# Learning an Interface One Step at a Time: A Nanobody Against a Transferrin-Binding Protein-Like Target

The target is the transferrin-binding protein-like solute binding protein from unclassified Mesorhizobium, possibly one domain of it: MTATVDGKPWAASFAQGTTLDVGGKPVLNLSGTQQGSPTMTFNAMLALKKPGDYVGAYQFGGGFPGNAGNFNILDSGAMVGHVRFKTGEVVIDKYDAATNTVSGHFSASGKDDDGKESVVKDGAFSGILVGPQ

The starting binder is a nanobody, numbered sequentially along the chain shown: QVQLVESGGGLVQPGGSLRLSCAASGIYFVILQMGWYRQAPGKQRELVARSLNRRNADYADSVKGRFTISRDNDKSTVYLQMNSLKPEDTAVYYCNIYIFDIEDDDFRHSWGQGTQVTVSS

Co-folded model of the target and the binder:
């Protein structure tokens, strides 16, 4: 999973898809973490039409039970950056049933804790394993 | 409104073992990740181990092969088995969870109070 975050390259050291039931709603949590100092994480909670139905577009900004996402930055356990996404989307282009993986792309934007606009663009993921917690 | 209850810390001799536990309780959140951080006096808080799901965990290099993280999703509980303890493992150990907060419609970390682990030389 890779993206450009505020003009800087970001590449996840690991990424995963977790299927959940949240208040009777099927959800995919799609996440990627770049390990390091700082640690930088992309998260999305994607509202599925039905369990196992991944392919589609998932727009941010609708609130739960809709789609939600953020990007956060931890330095030594302290959250030093946080952006709740107001606009953008995750697009799941492909589900491979043989490997149980998803591939696609994403972009998002929102305001950080200081009210400054933050932009995630050129998001891409390929072969992300999905499964229950 | 998440509550974290840590247990299992204490004083142990070098080469000994301890098992830490952290149970999460409350409503209106979904637990995504659970893990352990530590902070020694005069040092920054550092990641020890993080359980991402049933299959995936990451560890600090200094604890690989000695510490094992495990997770019981039905009990919302994370464990840290600490073997072959060294004086340099002496720290306050913090439980950390990464959640989706349903009321806030956002992601955040939540922290335990910390439990002291002391390895006497």
């Amino acid at each position: 999973m890779t993206a450009t975050v505020d003009g800087k390259p970001w590449a996840a050291s690991f990424a995963q898809g977790t299927t959940l039931d949240v208040g009777g709603k099927p959800v995919l949590n799609l996440s990627g973490t770049q390990q390091g100092s700082p640690t930088m994480t992309f998260n999305a909670m994607l509202a599925l039409k039905k369990p196992g139905d991944y392919v589609g577009a998932y727009q941010f900004g609708g609130g739960f039970p809709g789609n939600a996402g953020n990007f956060n930055i931890l330095d030594s356990g302290a959250m030093v950056g946080h952006v709740r996404f107001k606009t953008g989307e995750v697009v799941i282009d492909k589900y491979d049933a043989a490997t149980n993986t998803v591939s696609g792309h994403f972009s998002a934007s929102g305001k950080d804790d200081d009210g400054k606009e933050s932009v995630v663009k050129d998001g891409a993921f390929s072969g992300i394993l999905v499964g229950p917690q | 409104q998440v509550q974290l209850v840590e247990s299992g810390g204490g004083l142990v001799q070098p080469g000994g073992s301890l098992r830490l536990s952290c149970a999460a309780s409350g409503i209106y959140f979904v637990i995504l990740q659970m893990g352990w951080y530590r902070q020694a006096p005069g040092k920054q808080r550092e990641l020890v181990a993080r359980s991402l799901n049933r299959r995936n965990a990451d560890y600090a290099d200094s604890v690989k092969g000695r510490f094992t993280i495990s997770r019981d999703n039905d009990k919302s509980t994370v464990y840290l088995q600490m073997n072959s303890l060294k004086p340099e493992d002496t720290a306050v150990y913090y439980c950390n969870i990464y959640i989706f907060d349903i009321e806030d419609d956002d992601f955040r970390h939540s922290w335990g109070q910390g439990t002291q682990v002391t390895v006497s030389s």

Every structure and outcome below is a prediction model's view of the interface, not a laboratory measurement.

## 1. Leu32Phe, Leu52Ile and Arg54Ser

The sequence containing Leu32Phe, Leu52Ile and Arg54Ser is predicted to bind the target more loosely than the baseline, so none of the swaps is kept. In CDR1, Phe32 still rests against the target's Asn29 and adds Met45. In CDR2, Ile52 keeps Phe14 but loses a backbone hydrogen bond to Gln16. Arg54 had bonded to the backbone of the target's Gln133; Ser54 hardly reaches it, probably because serine is so much shorter.

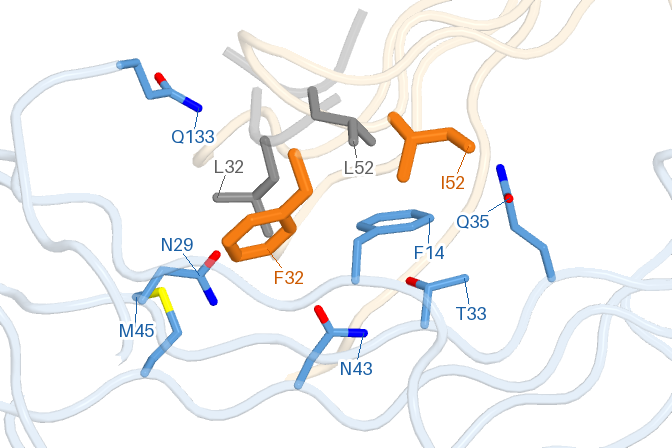
Leu32Phe and Leu52Ile in the binder, old side chains gray and new ones orange, near the target's Phe14, Asn29 and Met45 in blue. Here and below, any dashes link polar atoms that lie close in one sampled model; the text counts only contacts that most of the models share.

## 2. Gln33Tyr, Phe100Glu and Asp105Gly

Comment on Gln33Tyr, Phe100Glu and Asp105Gly together: they seem, by prediction, to hurt binding badly. The baseline stays. In CDR3, Phe100 had nestled against the target's Met45, Phe64 and Ala68, while Asp105 formed a salt bridge with Arg84. Gln33, in CDR1, made only slight contact. The model cannot place the new binder reliably, so no new contacts can be read. A likely contributor is Glu100, which puts a charge where a nonpolar ring had nonpolar neighbors.

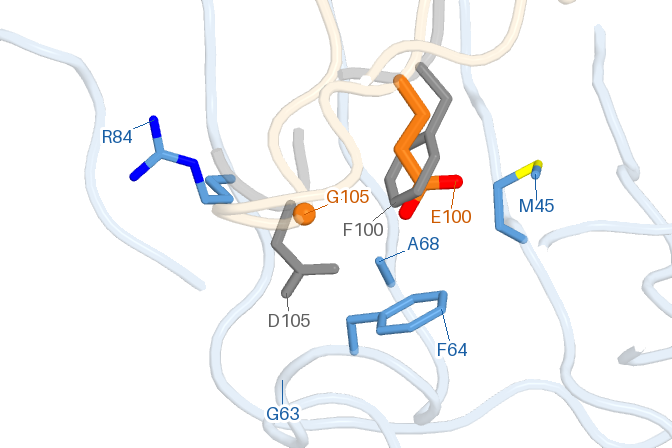
Phe100Glu and Asp105Gly, with the target's Met45, Phe64, Ala68 and Arg84.

## 3. Leu52Phe, Tyr98Phe and Phe107Ala

Look at Leu52Phe, Tyr98Phe and Phe107Ala in this step. Predicted call: enhances binding. All three carry forward as the new baseline. Phe52 keeps the target's Phe14 and adds Thr33 and Gln35. In CDR3, Phe98 gives up Tyr98's hydrogen bonds to Asn43, Asn70 and Asn72, and now lies against Thr41, Asn72, Leu74 and Met79. Ala107 loses most of Phe107's broad contact. The binder also shifts on the target. The larger ring at 52 may help, but the swaps came together and the credit is shared.

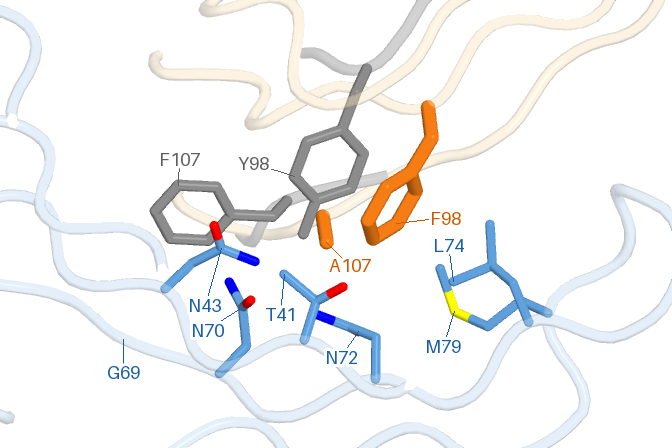
Tyr98Phe and Phe107Ala, with the target's Thr41, Asn70, Asn72, Leu74 and Met79.

## 4. Val30Ile, Phe52Asn and Asn53Arg

The sequence containing Val30Ile, Phe52Asn and Asn53Arg is predicted to bind the target more loosely, and the baseline is unchanged. Val30 had touched the target's Leu20 and Asn29, Phe52 had covered Phe14, Thr33 and Gln35, and Asn53 had hydrogen-bonded to Gln16. After the swaps the binder moves, and none of the three positions holds a lasting contact. Asn52 is smaller and polar, so it probably cannot replace the aromatic surface of Phe52.

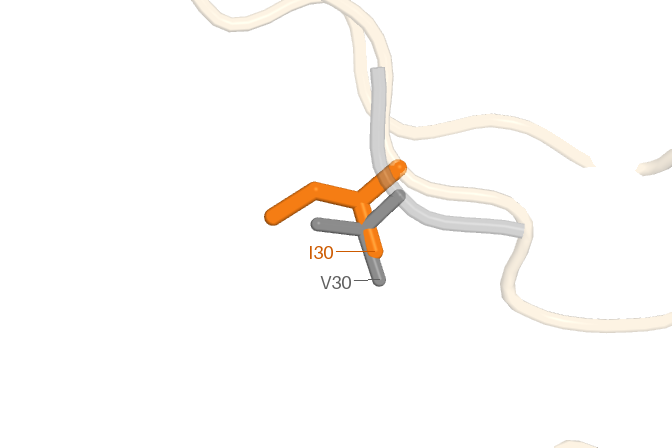
Val30Ile, with the old binder laid onto the new pose and no target residue close enough to be drawn.

## 5. Asn53Arg and Phe98Trp

Comment on Asn53Arg with Phe98Trp: the pair seems, by prediction, to hurt binding severely. Neither is kept. Arg53 does find partners, hydrogen-bonding to the backbone of the target's Gly131 and Pro132, but Asn53's bond to Gln16 is gone. Trp98 keeps Thr41 and Leu74 while losing Asn72 and Met79. The binder shifts again, and Tyr37, in the framework, loses its bond to the backbone of Gly77. Tryptophan's extra bulk may be hard to fit at 98.

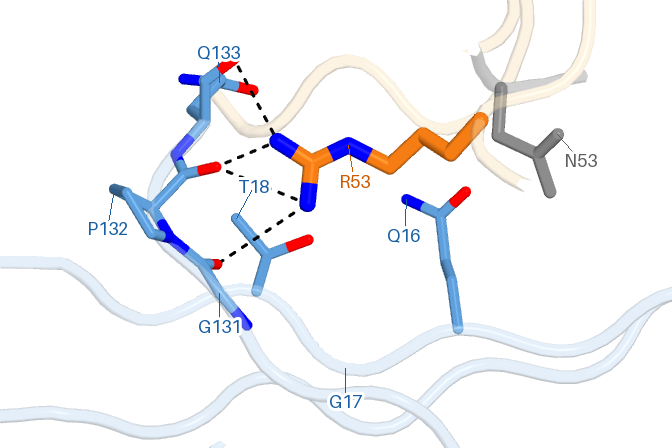
Asn53Arg, with the old binder laid onto the new pose, near the target's Gln16, Gly131, Pro132 and Gln133.

## 6. Val30Leu, Phe98Leu and Asp105Glu

Look at Val30Leu, Phe98Leu and Asp105Glu in this step. Predicted call: does nothing much to binding. The baseline stays. Leu30 keeps the target's Asn29 but not Leu20, and Leu98 is left with Leu74 alone. Glu105 trades Asp105's hydrogen bond to the backbone of Phe64 for a salt bridge with Arg84. Glutamate preserves the negative charge, so gains and losses may roughly cancel.

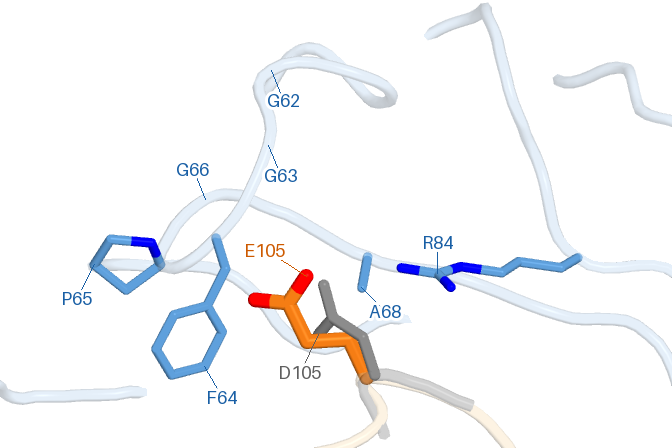
Asp105Glu, with the target's Phe64, Ala68 and Arg84.

## 7. Val30Leu, Leu32His and Asp106Trp

The sequence containing Val30Leu, Leu32His and Asp106Trp is predicted to bind the target more loosely, so the baseline stands. Leu30 touches the target's Asn29 and Gln133, and His32 adds a hydrogen bond to Asn43. In CDR3, Trp106 still lies against His82 and Arg84, but Asp106's hydrogen bonds to Asn70 and His82 disappear. Tryptophan also has no negative charge to offer Arg84, which may outweigh the new contacts.

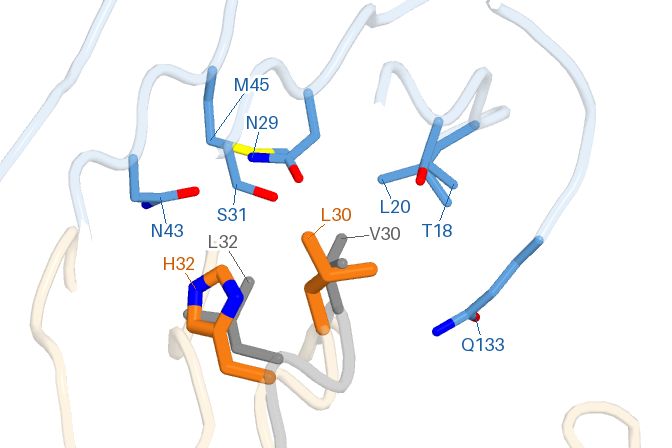
Val30Leu and Leu32His, with the target's Leu20, Asn29, Asn43 and Gln133.

## 8. Val30Gln and Ile31His

Comment on Val30Gln and Ile31His: they seem, by prediction, to hurt binding badly. Neither carries forward. Gln30 leaves the target's Leu20 and Asn29 for Met45. At 31, the binder's backbone hydrogen bond to Gln133 is lost, and His31 only grazes that residue. A new salt bridge between Asp105 and the target's Arg84 does not rescue the design. Polar glutamine is probably a poor substitute for valine beside Leu20.

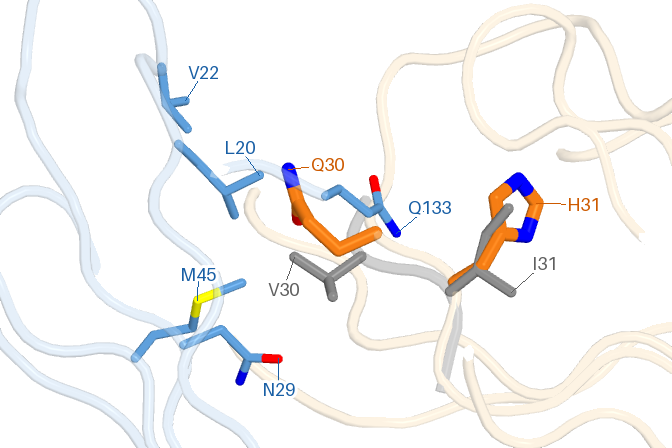
Val30Gln and Ile31His, with the target's Leu20, Asn29, Met45 and Gln133.

## 9. Arg50Ser and Phe98Tyr

Look at Arg50Ser and Phe98Tyr in this step. Predicted call: reduces binding. The baseline is retained. From CDR2, Arg50 had hydrogen-bonded to the target's Thr39 and the backbone of Gly36; Ser50 holds neither, probably because it is too short. Tyr98 gains a hydrogen bond to Thr41 but loses Asn72, Leu74 and Met79 as the binder shifts. The two effects cannot be separated.

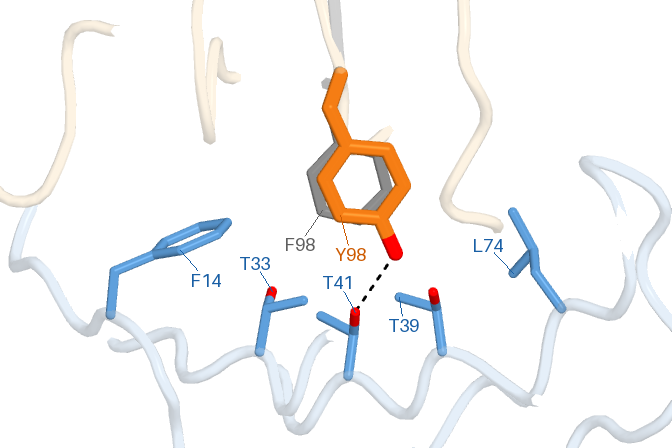
Phe98Tyr, with the old binder laid onto the new pose, near the target's Thr33, Thr41 and Leu74.

## 10. Leu32His, Phe52Ala and Asp106Asn

The sequence containing Leu32His, Phe52Ala and Asp106Asn is predicted to bind the target far more loosely, and the baseline remains. His32 gains hydrogen bonds to the target's Gln16 and Ser31. Against that, Ala52 scarcely meets Gln16 and abandons Phe14, Thr33 and Gln35, while Asn106 loses His82 and Arg84. Alanine is probably too small to cover the surface that Phe52 covers.

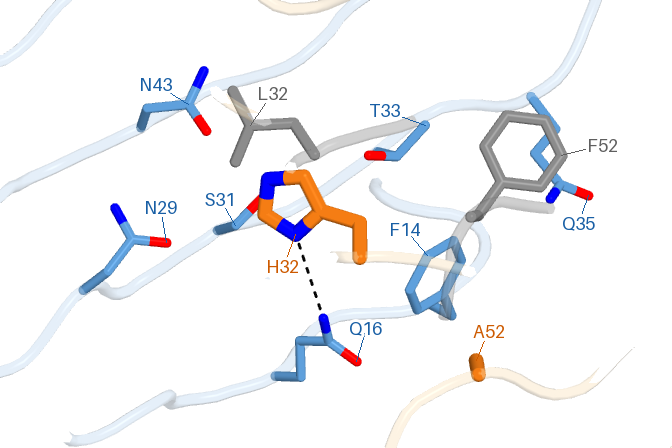
Leu32His and Phe52Ala, with the target's Phe14, Gln16, Ser31, Thr33 and Gln35.

## 11. Val30Leu and Asp105Leu

Comment on Val30Leu and Asp105Leu: they seem, by prediction, to help binding. Both join the baseline. Leu30 keeps the target's Leu20 and Asn29 and adds Thr18. Leu105 gives up a hydrogen bond to the backbone of Phe64 but lies against Gly63, Phe64, Pro65 and Ala68. A nonpolar side chain plausibly suits that nonpolar patch. Val30Leu brought no gain in steps 6 and 7, though its companions differed, so the credit stays shared.

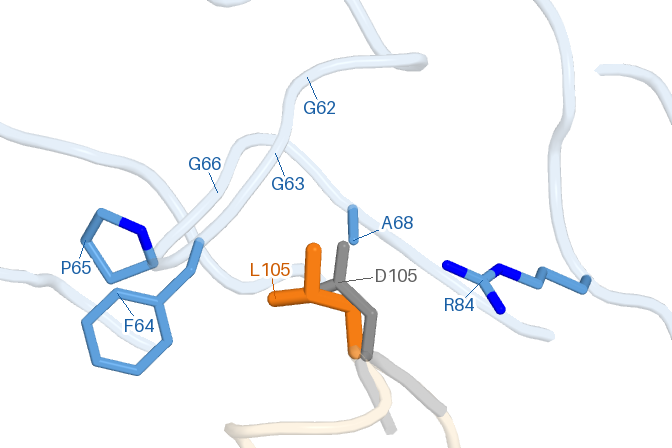
Asp105Leu, with the target's Gly63, Phe64, Pro65 and Ala68.

## 12. Phe98Trp and Leu105Phe

Look at Phe98Trp and Leu105Phe in this step. Predicted call: reduces binding, by a large margin. The baseline keeps Phe98 and Leu105. Phe105 still has plenty of contact, including the target's Phe64, Asn67 and Ala68. Trp98, however, loses Thr41 and Asn72, and nearby Asn96 loses its hydrogen bond to the backbone of Gly77. As in step 5, tryptophan's bulk may be the difficulty, though Phe105 could share the blame.

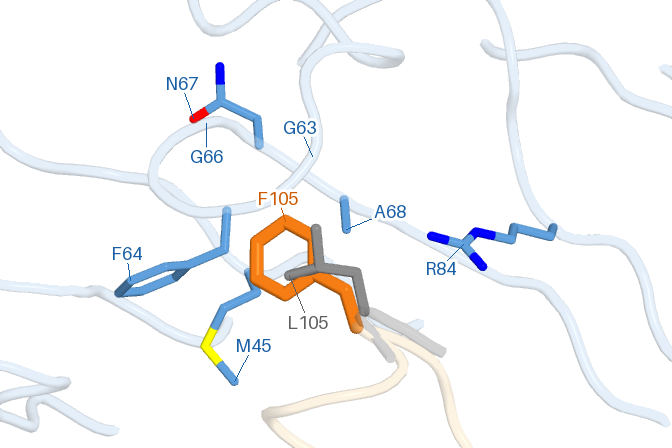
Leu105Phe, with the target's Gly63, Phe64, Asn67 and Ala68.

## 13. Ile31Gln, Phe98Leu and Asp106Pro

The sequence containing Ile31Gln, Phe98Leu and Asp106Pro is predicted to bind the target far more loosely, so the baseline holds. Gln31 loses the backbone hydrogen bond to the target's Gln133, and Leu98 just brushes Leu74 and Met79. Pro106 touches His82 but drops the hydrogen bonds and the contact with Arg84. Proline's side chain can neither hydrogen-bond nor carry charge, a probable part of the loss.

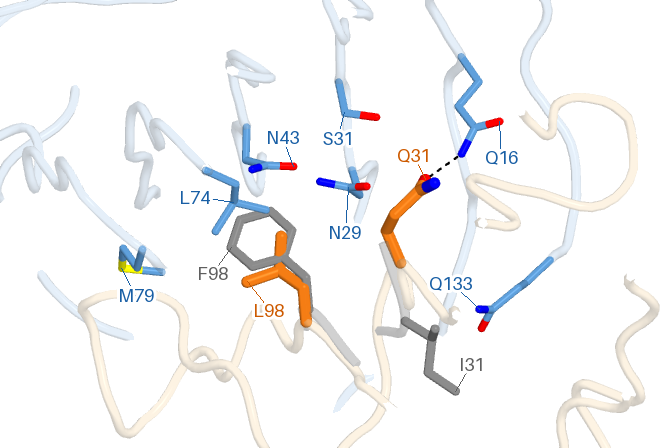
Ile31Gln and Phe98Leu, with the target's Asn29, Leu74, Met79 and Gln133.

## 14. Leu30Asp, Gln33Asn and Arg54Ile

Comment on Leu30Asp, Gln33Asn and Arg54Ile: they seem, by prediction, to hurt binding badly. None is kept. Leu30 had rested against the target's Thr18, Leu20 and Asn29, and Arg54 had bonded to the backbone of Gln133. The model finds no dependable placement for the new binder, so its contacts are unknown. A charged aspartate beside Leu20 is a plausible contributor.

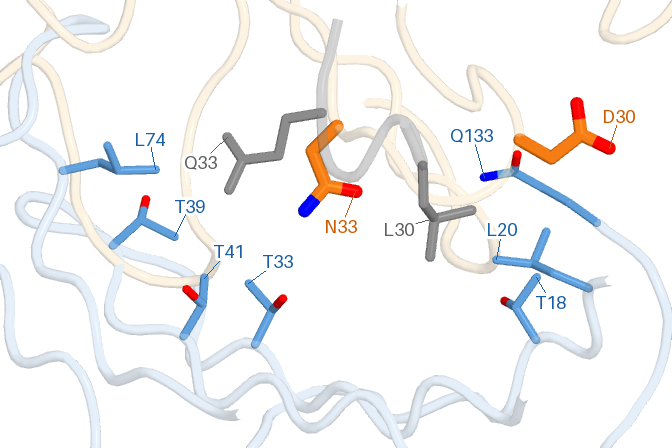
Leu30Asp and Gln33Asn, with the variant laid onto the earlier design's pose, near the target's Leu20, Thr41 and Leu74.

## 15. Ile31Pro, Gln33Ile and Leu105Gly

Look at Ile31Pro, Gln33Ile and Leu105Gly in this step. Predicted call: enhances binding. All three enter the baseline. Pro31 preserves the backbone hydrogen bond to the target's Gln133, and Ile33 still makes only light contact with Thr41 and Leu74. Gly105 gives up most of Leu105's contact, and Asp106 loses its bond to Asn70. Phe100 gains Ala44. These contacts do not explain the improvement, and no swap can be singled out.

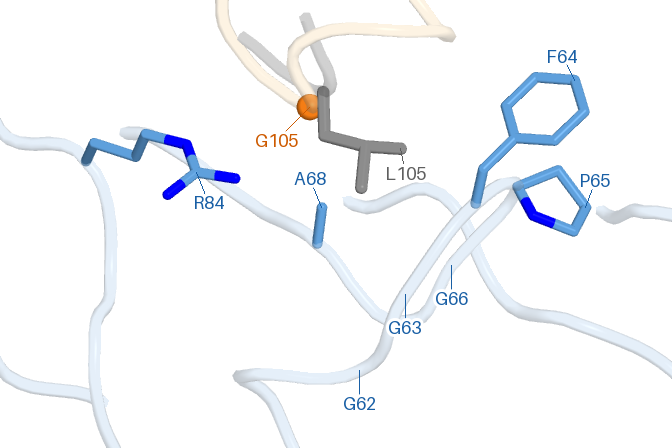
Leu105Gly, with the target's Gly63, Phe64, Pro65 and Ala68.

## 16. Phe52Met, Phe100Trp and Gly105Ser

The sequence containing Phe52Met, Phe100Trp and Gly105Ser is predicted to bind the target far more loosely, leaving the baseline as it was. Phe52 had covered the target's Phe14, Thr33 and Gln35; Phe100 had sat among Asn43, Ala44, Met45 and Ala68. The new binder has no reliable predicted placement, so the replacements cannot be assessed contact by contact. Trp100 may simply be too large for its surroundings.

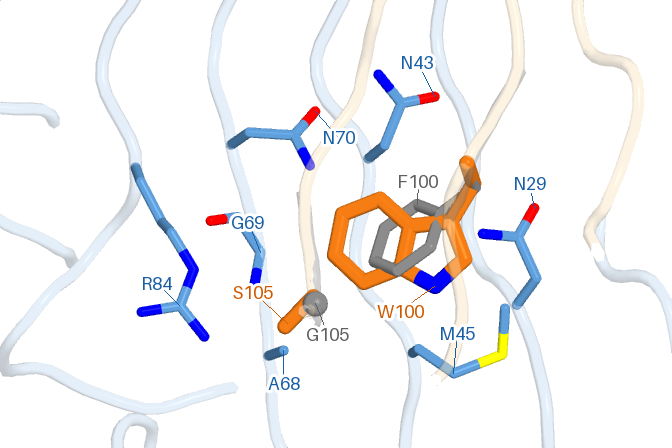
Phe100Trp and Gly105Ser, with the variant laid onto the earlier design's pose, near the target's Asn43, Met45, Ala68 and Arg84.

## 17. Leu32Thr, Ile102Leu and Ala107His

Comment on Leu32Thr, Ile102Leu and Ala107His: they seem, by prediction, to hurt binding. The baseline stays. His107 gains a hydrogen bond to the target's Asn70, but Thr32 holds no lasting contact. Leu102 keeps Val22 and adds Leu20 while leaving Met45, Phe64 and Pro65. Leucine is as nonpolar as isoleucine, so its different shape may matter here.

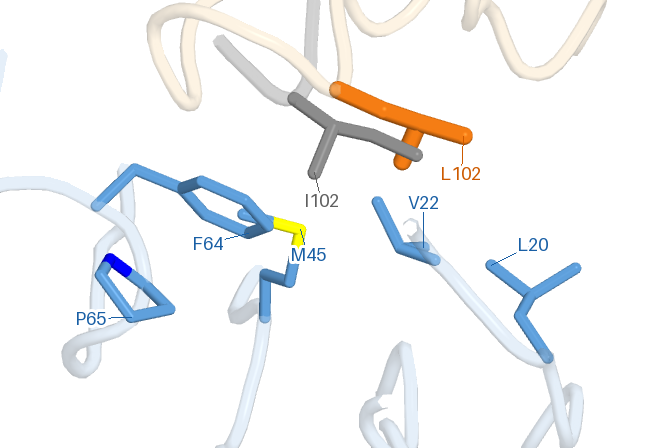
Ile102Leu, with the target's Leu20, Val22, Met45, Phe64 and Pro65.

## The design that emerges

The best design is the one from step 15, predicted to bind far more tightly than the start. It carries Val30Leu, Ile31Pro, Gln33Ile, Leu52Phe, Tyr98Phe, Asp105Gly and Phe107Ala: QVQLVESGGGLVQPGGSLRLSCAASGIYFLPLIMGWYRQAPGKQRELVARSFNRRNADYADSVKGRFTISRDNDKSTVYLQMNSLKPEDTAVYYCNIFIFDIEDGDARHSWGQGTQVTVSS

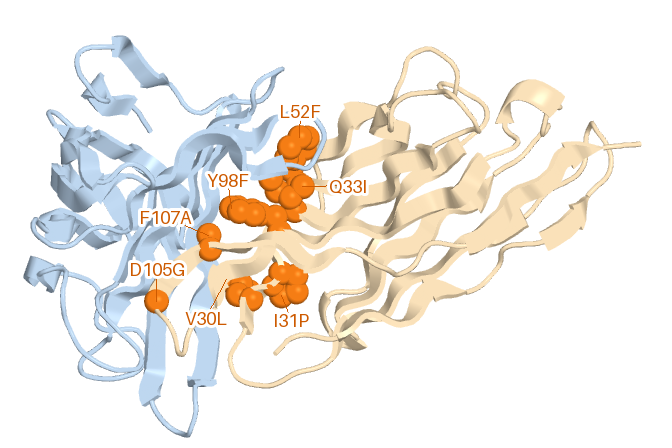
The whole final complex, target pale blue and binder pale orange, with the side chains that differ from the start as orange spheres.

## What this target wants from a binder

The predictions favor aromatic side chains at three positions. Phe52 covers the target's Phe14, Thr33 and Gln35, and every set that replaced it lost. Phe98 meets Asn72, Leu74 and Met79; tryptophan there twice accompanied large losses, while leucine was neutral once. Phe100 fills a mostly nonpolar site where glutamate and tryptophan both fared badly.

Polar and charged groups matter around these rings. Asp106 serves His82 and Arg84, Arg50 reaches Thr39, and Asn53 bonds to Gln16. Replacing any of them coincided with a loss.

In CDR1, leucine suits position 30, where glutamine and aspartate came with large losses. Position 31 needs to keep its backbone hydrogen bond to Gln133, as proline does. Leu32 is best left alone. Position 105 is harder to read: leucine and then glycine arrived with gains, yet glycine also appeared in a failed set.

The predictions advise against charge at nonpolar sites, excess bulk at 98 and 100, and small side chains at 52. Since almost every swap had company, these are leads to test singly, not settled rules.